The target is the phosphocarrier protein HPr from Lentisphaera.

Target sequence: MYTIDATVNNIHGIHCRPSSAIVKGAKSFESSITVNADGQTANLTNILELISLGLPQGASVSISAEGSDEEAAAKKIAELFEEIYDYPDK

Starting minibinder sequence: SNNFYNNLEALDELERIMDRAFERGDIEAMGEIILEISDAIDAAAGDKDSDLFKRLMRLFRAAEEKLYELMAAAAQ

A model of the two together, with the target as the first chain:
């Protein structure tokens, strides 16, 4: 198991568009990936679980991946959590 | 995963599917619809000025609004 921390940088938090990107990113890996925030968890196979965490800008998350590609998976998902999605022309 | 991002008529059908899922309160179906549209957006991103891409972006926003309305209703 590989665990990494991330901070939500997107100004409107992890709403549907970032959540879609994160769940899709998770599908490209063999590893099982879960996210913990403030004692609540979401499995990244389910976009509804992720959206339900209600993560605002500045939220801290812990990303845990377990599998053959666990380090690469956890690092990529952390990158997606920290990405900016809300731009004026998107 | 190549069906509806290839033509505008498939998007009309997807919109009808989305409206029916919303009417029956199907939160799980709405979540899956959002992921399908997201895949289609990524596939169409090579031409962001196309009618297809613009329609997909509008459909995604509608699906998002509907999902949040269903989630809010379920919390009552």
């Amino acid at each position: 198991m590989y665990t990494i921390d991330a901070t939500v940088n997107n100004i409107h938090g992890i709403h549907c568009r970032p959540s879609s990107a994160i769940v899709k990113g998770a599908k490209s890996f063999e590893s099982s990936i879960t996210v913990n925030a403030d004692g609540q968890t979401a499995n990244l196979t389910n976009i509804l679980e992720l959206i339900s965490l209600g993560l605002p800008q500045g939220a801290s998350v812990s990303i845990s991946a377990e599998g053959s590609d666990e380090e690469a998976a956890a690092k990529k998902i952390a990158e997606l959590f920290e990405e900016i999605y809300d731009y004026p022309d998107k | 995963s190549n069906n509806f991002y290839n033509n505008l008529e498939a998007l009309d059908e997807l919109e009808r599917i989305m409206d029916r899922a919303f009417e029956r309160g199907d939160i799980e179906a709405m979540g899956e619809i959002i992921l399908e549209i997201s895949d289609a957006i990524d596939a169409a991103a090579g031409d962001k000025d196309s009618d297809l891409f613009k329609r997909l972006m509008r459909l995604f926003r509608a699906a998002e609004e509907k999902l949040y309305e269903l989630m809010a209703a379920a919390a009552q």

All structures and outcomes described here are computational predictions, assessed at the binding interface rather than measured.

## Design 1: Phe60Met

With Phe60Met in helix 3, the binder is predicted to bind more tightly than the starting design, and it becomes the parent, the best design so far and the base for further substitutions. Phe60 lies against HPr Cys16 and Arg17, whereas Met60 only grazes HPr Ser20. However, binder Met57 now meets HPr Arg17, so exchanging a rigid ring for a flexible chain may let the neighbouring helical turn settle against the target.

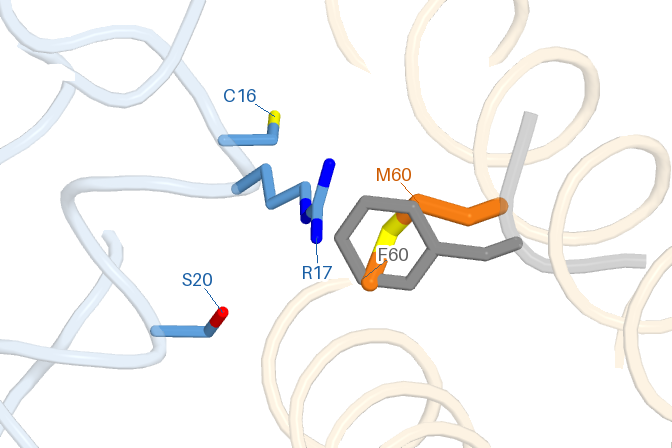
Phe60Met near HPr Cys16, Arg17 and Ser20, with the old side chain in gray, the new one in orange and target residues in blue. Throughout, dashed lines are the polar contacts of just the one model drawn; the text follows the consensus of the predictions, so the two can differ.

## Design 2: Tyr68Met

Tyr68Met, further along helix 3, gives a design predicted to bind more weakly than the parent. The tyrosine rests against HPr Ile51, while methionine finds no lasting contact with the target. The broad ring probably covers this hydrophobic residue better than a thin, mobile chain can. Tyr68 is retained.

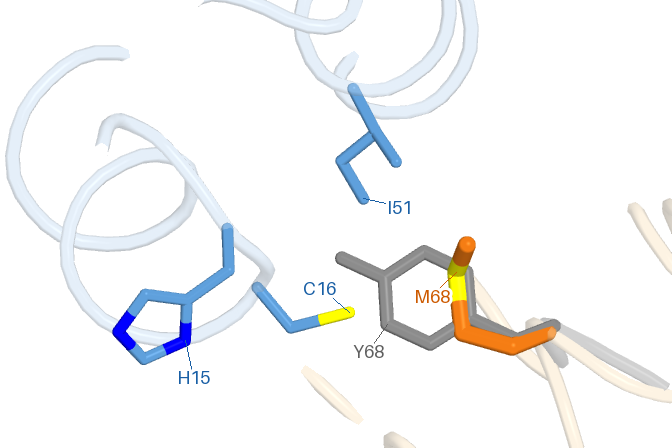
Tyr68Met beside HPr His15, Cys16 and Ile51.

## Design 3: Ile34Val

The design carrying Ile34Val in helix 2 is predicted to bind about as tightly as the parent. Both of these branched hydrophobic side chains contact HPr Cys16, which suggests that the extra methyl group of isoleucine adds little here. The parent is unchanged.

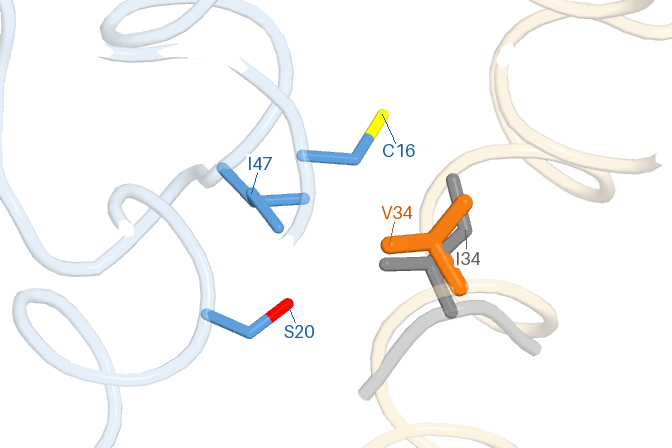
Ile34Val with HPr Cys16, Ser20 and Ile47.

## Design 4: Ile34Val and Ala63Ile

When Ile34Val is paired with Ala63Ile in helix 3, the binder is predicted to bind more tightly, and both substitutions are carried forward. Val34 preserves the contact with HPr Cys16, and position 63 has no stable target contact before or after. Since Ile34Val alone is neutral, the gain points to Ile63, by itself or together with Val34. The contacts do not explain it, although a larger hydrophobic residue could improve packing within the binder.

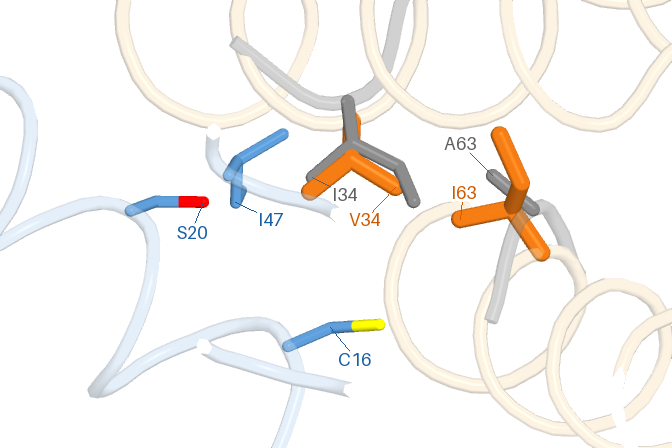
Ile34Val and Ala63Ile, shown with HPr Cys16, Ser20 and Ile47.

## Design 5: Phe53Tyr and Leu56Ala

Together, Phe53Tyr and Leu56Ala in helix 3 yield a design that is predicted to bind more tightly and becomes the parent. Phe53 makes no persistent target contact, but Tyr53 brushes HPr Arg17, whose charged group may suit the more polar ring. Neither leucine nor alanine at position 56 engages the target steadily. The new contact is marginal, and neither substitution can be credited separately.

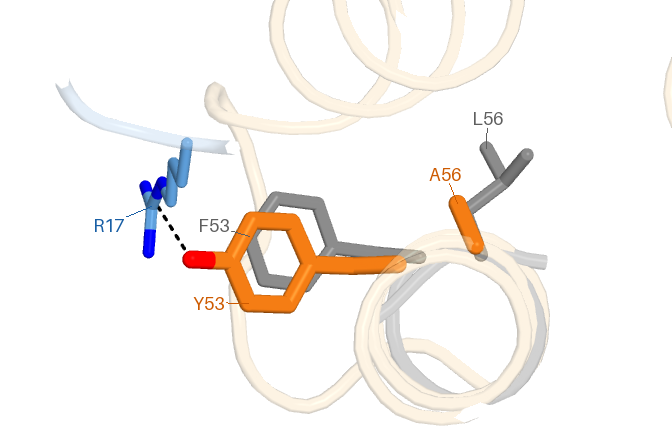
Phe53Tyr and Leu56Ala, shown with HPr Arg17.

## Design 6: Glu28Asp and Ile41Arg

Combining Glu28Asp and Ile41Arg in helix 2 produces a binder predicted to bind far more weakly, and neither is kept. Position 28 skims HPr Leu48 in both forms. Ile41 lightly touches HPr Arg17, whereas Arg41 presses against it, bringing like charges together. Binder Glu64 also loses its hydrogen bond to the backbone of HPr Cys16, although binder Ser38 gains one to HPr Ser20. Charge repulsion is a plausible cause, but Ile41Arg is not tested alone.

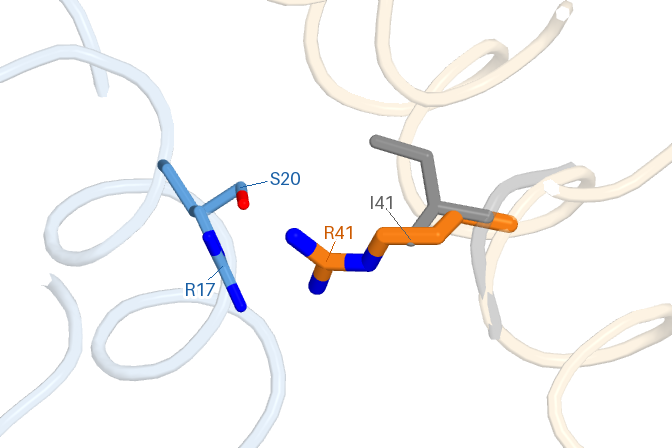
Ile41Arg next to HPr Arg17 and Ser20.

## Design 7: Glu64Trp

After Glu64Trp in helix 3, the design is predicted to bind much more weakly than the parent and is discarded. Glu64 forms hydrogen bonds with HPr His15 and the backbone of HPr Cys16. Tryptophan still lies against both residues but bonds to neither, and binder Tyr68 comes away from HPr Ile51. Bulk appears to be a poor replacement for a well-placed hydrogen-bond acceptor.

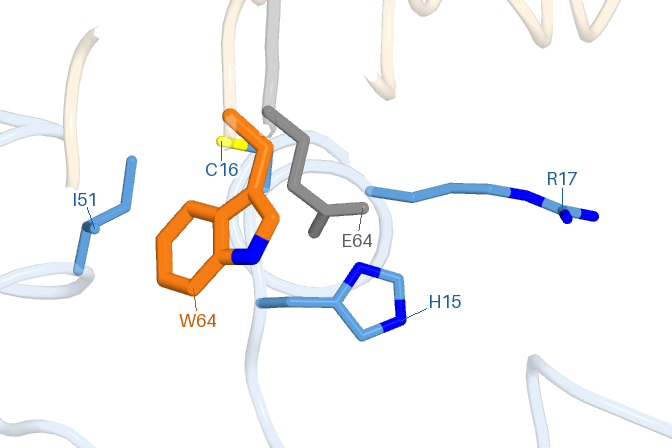
Glu64Trp among HPr His15, Cys16, Arg17 and Ile51.

## Design 8: Met71Ser

Met71Ser, near the end of helix 3, leaves a binder that is predicted to bind far more weakly. Methionine reaches HPr Ile51 and Ser52, while the short, polar serine holds no stable contact. Binder Tyr68 also loses touch with HPr His15 and Ile51, so the likely cost is an uncovered hydrophobic patch. New contacts from binder Ser38 to HPr Ser20 and binder Met60 to HPr Cys16 do not compensate, and Met71 stays.

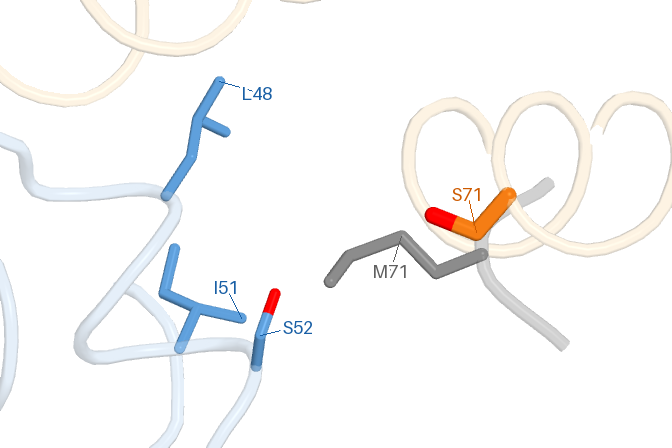
Met71Ser with HPr Leu48, Ile51 and Ser52.

## Design 9: Tyr53His and Tyr68Phe

A design with Tyr53His and Tyr68Phe in helix 3 is predicted to bind more weakly, so the parent keeps both tyrosines. His53 gives up the light contact with HPr Arg17, and Phe68 retains HPr His15 but loses Ile51. Binder Leu67 parts from HPr Leu48, while binder Ser38 gains a backbone hydrogen bond with HPr Lys24. Poorer hydrophobic coverage may be responsible, though the share of each substitution is unknown.

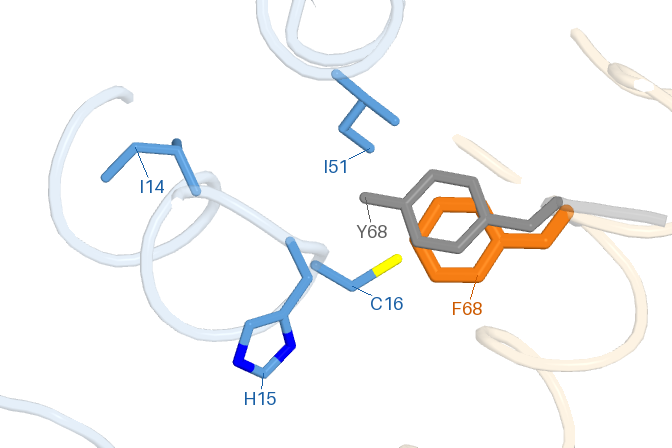
Tyr68Phe near HPr Ile14, His15, Cys16 and Ile51.

## Design 10: Ile27Glu

With Ile27Glu in helix 2, the binder is predicted to bind more weakly, and the substitution is dropped. Both side chains contact HPr Leu48, but a charged carboxylate is probably a poorer partner for leucine. Elsewhere, binder Met30 gains contact with HPr Leu48 and binder Leu35 forms a backbone hydrogen bond with HPr Lys24, while the salt bridge from binder Asp42 to that lysine disappears.

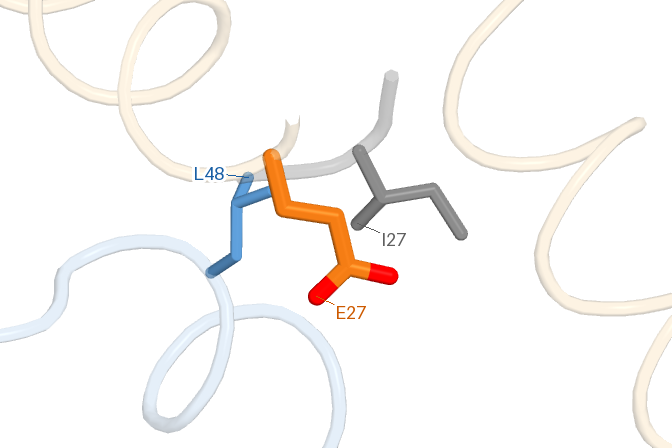
Ile27Glu beside HPr Leu48, with the old binder superimposed on the new pose.

## Design 11: Leu35Val and Asp42Glu

The helix 2 pair Leu35Val and Asp42Glu gives a design predicted to bind more weakly. Leu35 sits against HPr Ser20 and Ile47, which the shorter valine scarcely reaches. Glu42 maintains the salt bridge to HPr Lys24, but binder Ser38 loses its hydrogen bond to that residue. Looser packing or a disturbed arrangement around the lysine could each contribute, and neither substitution is adopted.

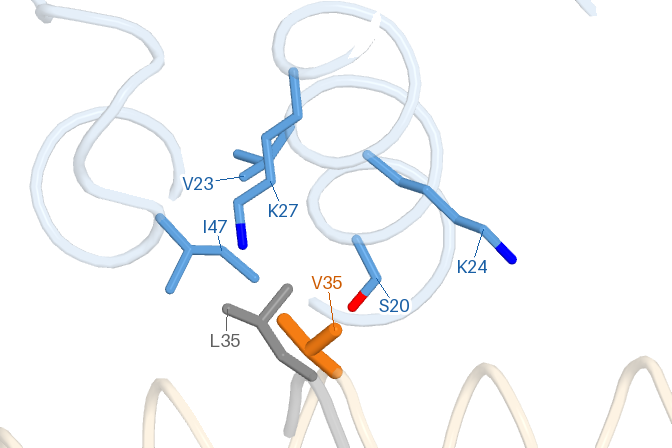
Leu35Val with HPr Ser20, Val23, Lys24, Lys27 and Ile47.

## Design 12: Glu28Met and Glu64Lys

When Glu28Met in helix 2 accompanies Glu64Lys in helix 3, the binder is predicted to bind far more weakly, and the parent stands. Position 28 still only grazes HPr Leu48. Lys64 remains against HPr His15 and Cys16 without the hydrogen bonds of glutamate, as might be expected of a side chain with no acceptor. Binder Tyr68 loses HPr His15, and binder Met60 gains HPr Cys16. The resemblance to Glu64Trp implicates position 64 without excluding an effect of Met28.

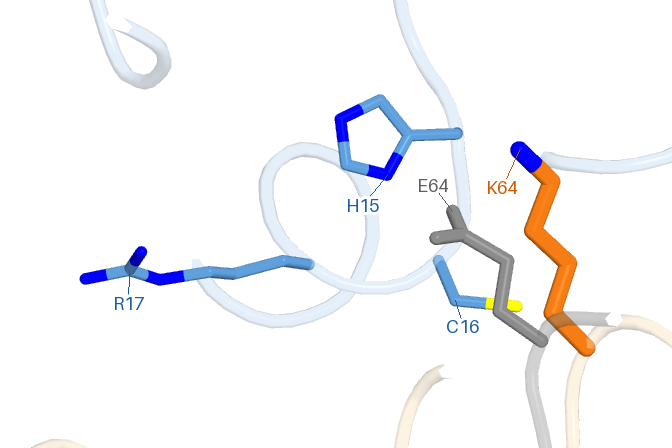
Glu64Lys alongside HPr His15, Cys16 and Arg17.

## Design 13: Leu67Asp

The Leu67Asp design, altered in helix 3, is predicted to bind much more weakly and is set aside. Leu67 rests on HPr Leu48 in the parent. With aspartate, the binding arrangement is too uncertain for contacts to be assigned. Placing a short, charged group against a hydrophobic surface would plausibly be costly, because it must shed water without gaining a polar partner.

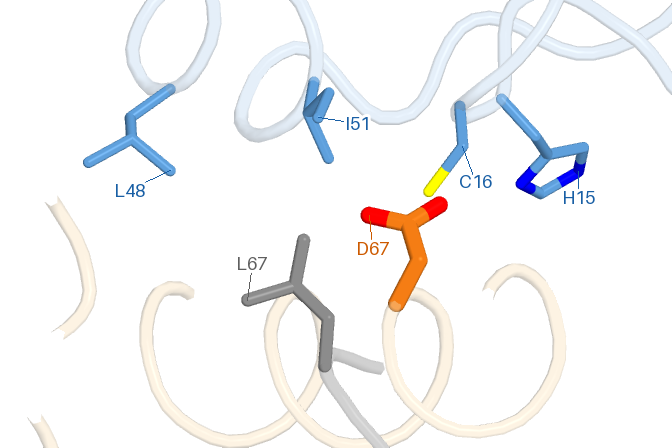
Leu67Asp, shown with HPr His15, Cys16, Leu48 and Ile51.

## Design 14: Val34Ala and Leu67Met

Val34Ala in helix 2 and Leu67Met in helix 3 make a binder predicted to bind far more weakly, and neither is retained. Val34 fits against HPr Cys16 and Ile47, whereas alanine only brushes these and HPr Ser20. Met67 keeps the contact with HPr Leu48. Binder Leu35 loses HPr Ile47, and binder Glu64 loses its bond to the HPr Cys16 backbone. A gap left by alanine could unsettle these neighbours, as could the different shape of methionine.

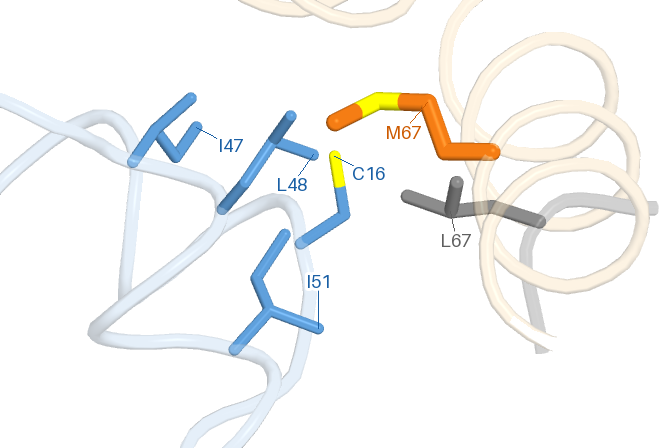
Leu67Met among HPr Cys16, Ile47, Leu48 and Ile51.

## Design 15: Leu67Tyr

With Leu67Tyr, the design is predicted to bind much more weakly, so leucine remains. Tyrosine preserves the contact with HPr Leu48, reaches HPr Ile51 and forms a hydrogen bond with HPr Ser52, and binder Ser38 gains a bond to HPr Ser20. Yet binder Glu64 loses its bond to the HPr Cys16 backbone, and binder Tyr68 and Met71 lose HPr His15 and Ile51, respectively. The larger ring seems to win its contacts by displacing more valuable ones along helix 3.

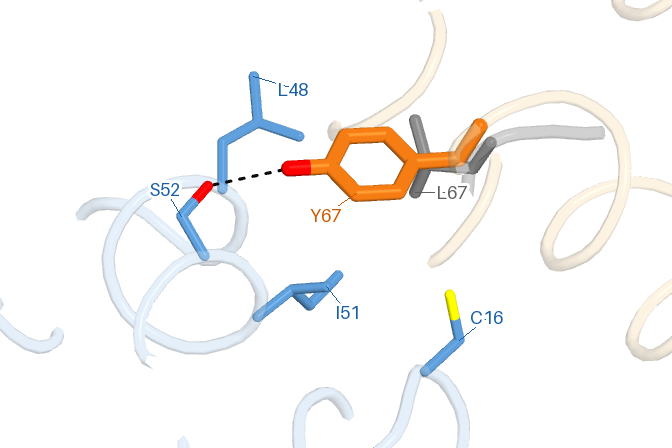
Leu67Tyr with HPr Cys16, Leu48, Ile51 and Ser52.

## Design 16: Glu64Asn

Glu64Asn in helix 3 gives a design that is predicted to bind more tightly and replaces the parent. Asparagine relinquishes HPr His15 but still lies against HPr Cys16 and bonds to its backbone. Binder Met60 gains contact with that cysteine, and binder Ser38 forms a hydrogen bond with HPr Ser20. Set beside tryptophan and lysine, this result suggests that the backbone bond matters more than the bond to histidine. A shorter, neutral acceptor may supply it while allowing a closer fit.

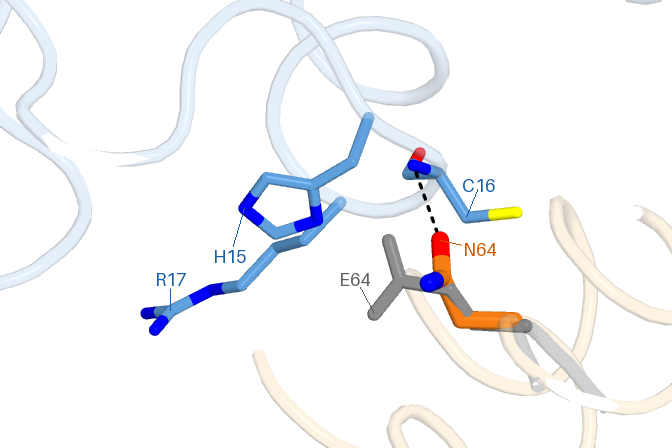
Glu64Asn beside HPr His15, Cys16 and Arg17.

## Design 17: Ile27Val and Asp42Tyr

Carrying Ile27Val and Asp42Tyr in helix 2, the binder is predicted to bind far more weakly, and both substitutions are rejected. Val27 still contacts HPr Leu48, but the uncharged Tyr42 forfeits the salt bridge to HPr Lys24 and finds no stable alternative. Binder Leu67 loses HPr Leu48, while binder Leu35 gains a backbone hydrogen bond with HPr Lys24. The lost charge pair and reduced packing may both matter.

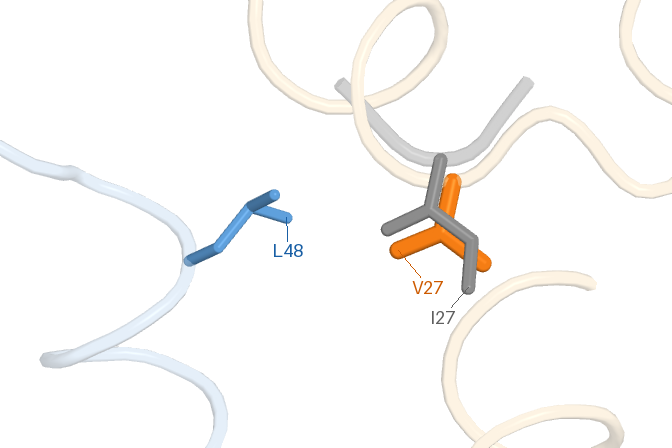
Ile27Val next to HPr Leu48.

## Design 18: Glu23Ala

After Glu23Ala in helix 1, the design is predicted to bind about as tightly as before. Neither side chain has a persistent target contact, which is consistent with a position outside the interface. The parent keeps Glu23.

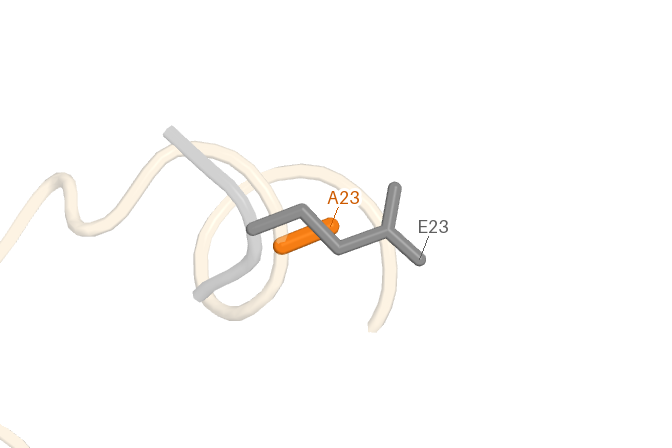
Glu23Ala, with no HPr residue close enough to be drawn.

## The resulting binder

Design 16 is the best overall and is predicted to bind far more tightly than the starting design, through a confidently modelled interface. It carries Ile34Val, Phe53Tyr, Leu56Ala, Phe60Met, Ala63Ile and Glu64Asn.

Final sequence: SNNFYNNLEALDELERIMDRAFERGDIEAMGEIVLEISDAIDAAAGDKDSDLYKRAMRLMRAINEKLYELMAAAAQ

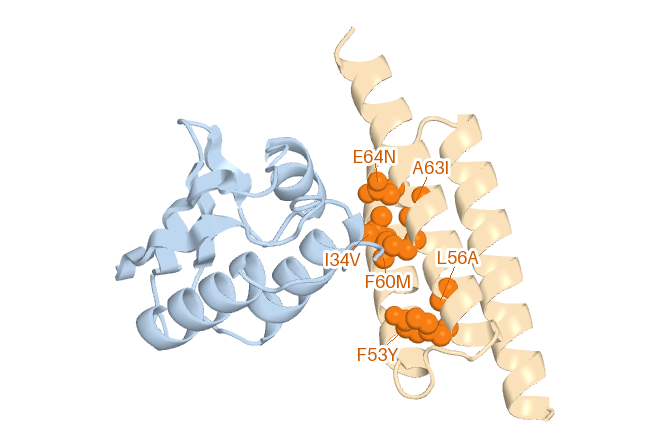
The whole final complex, with HPr in pale blue, the binder in pale orange and side chains that differ from the start as orange spheres.

## What the predictions favor against HPr

The predictions favor closely fitted hydrophobic coverage of HPr Ile47, Leu48 and Ile51. On the binder, Val34 and Leu35 cover the first, Ile27 and Leu67 the second, and Tyr68 and Met71 the third. Designs that shorten these residues, introduce an acid at position 27 or 67, replace Tyr68 or enlarge Leu67 to tyrosine are all predicted to bind more weakly, although several of these changes occur only in pairs.

At HPr Cys16, the preferred partner is a compact hydrogen-bond acceptor at binder position 64, with asparagine the best of those tried. Every design that loses this backbone bond is predicted to bind far more weakly. Nearby, binder Met60 lies against HPr Cys16 and Arg17 and is favored over phenylalanine, while binder Met57 also covers the arginine. Positive charge at binder positions 41 and 64 appears best avoided.

HPr Lys24 is well served by acidic residues at binder positions 39 and 42 and by the hydroxyl of binder Ser38. Positions without a stable target contact, such as binder residue 63, can also matter. Overall, the predictions favor side chains that preserve the fit of their neighbours over larger ones that add contacts at those neighbours' expense.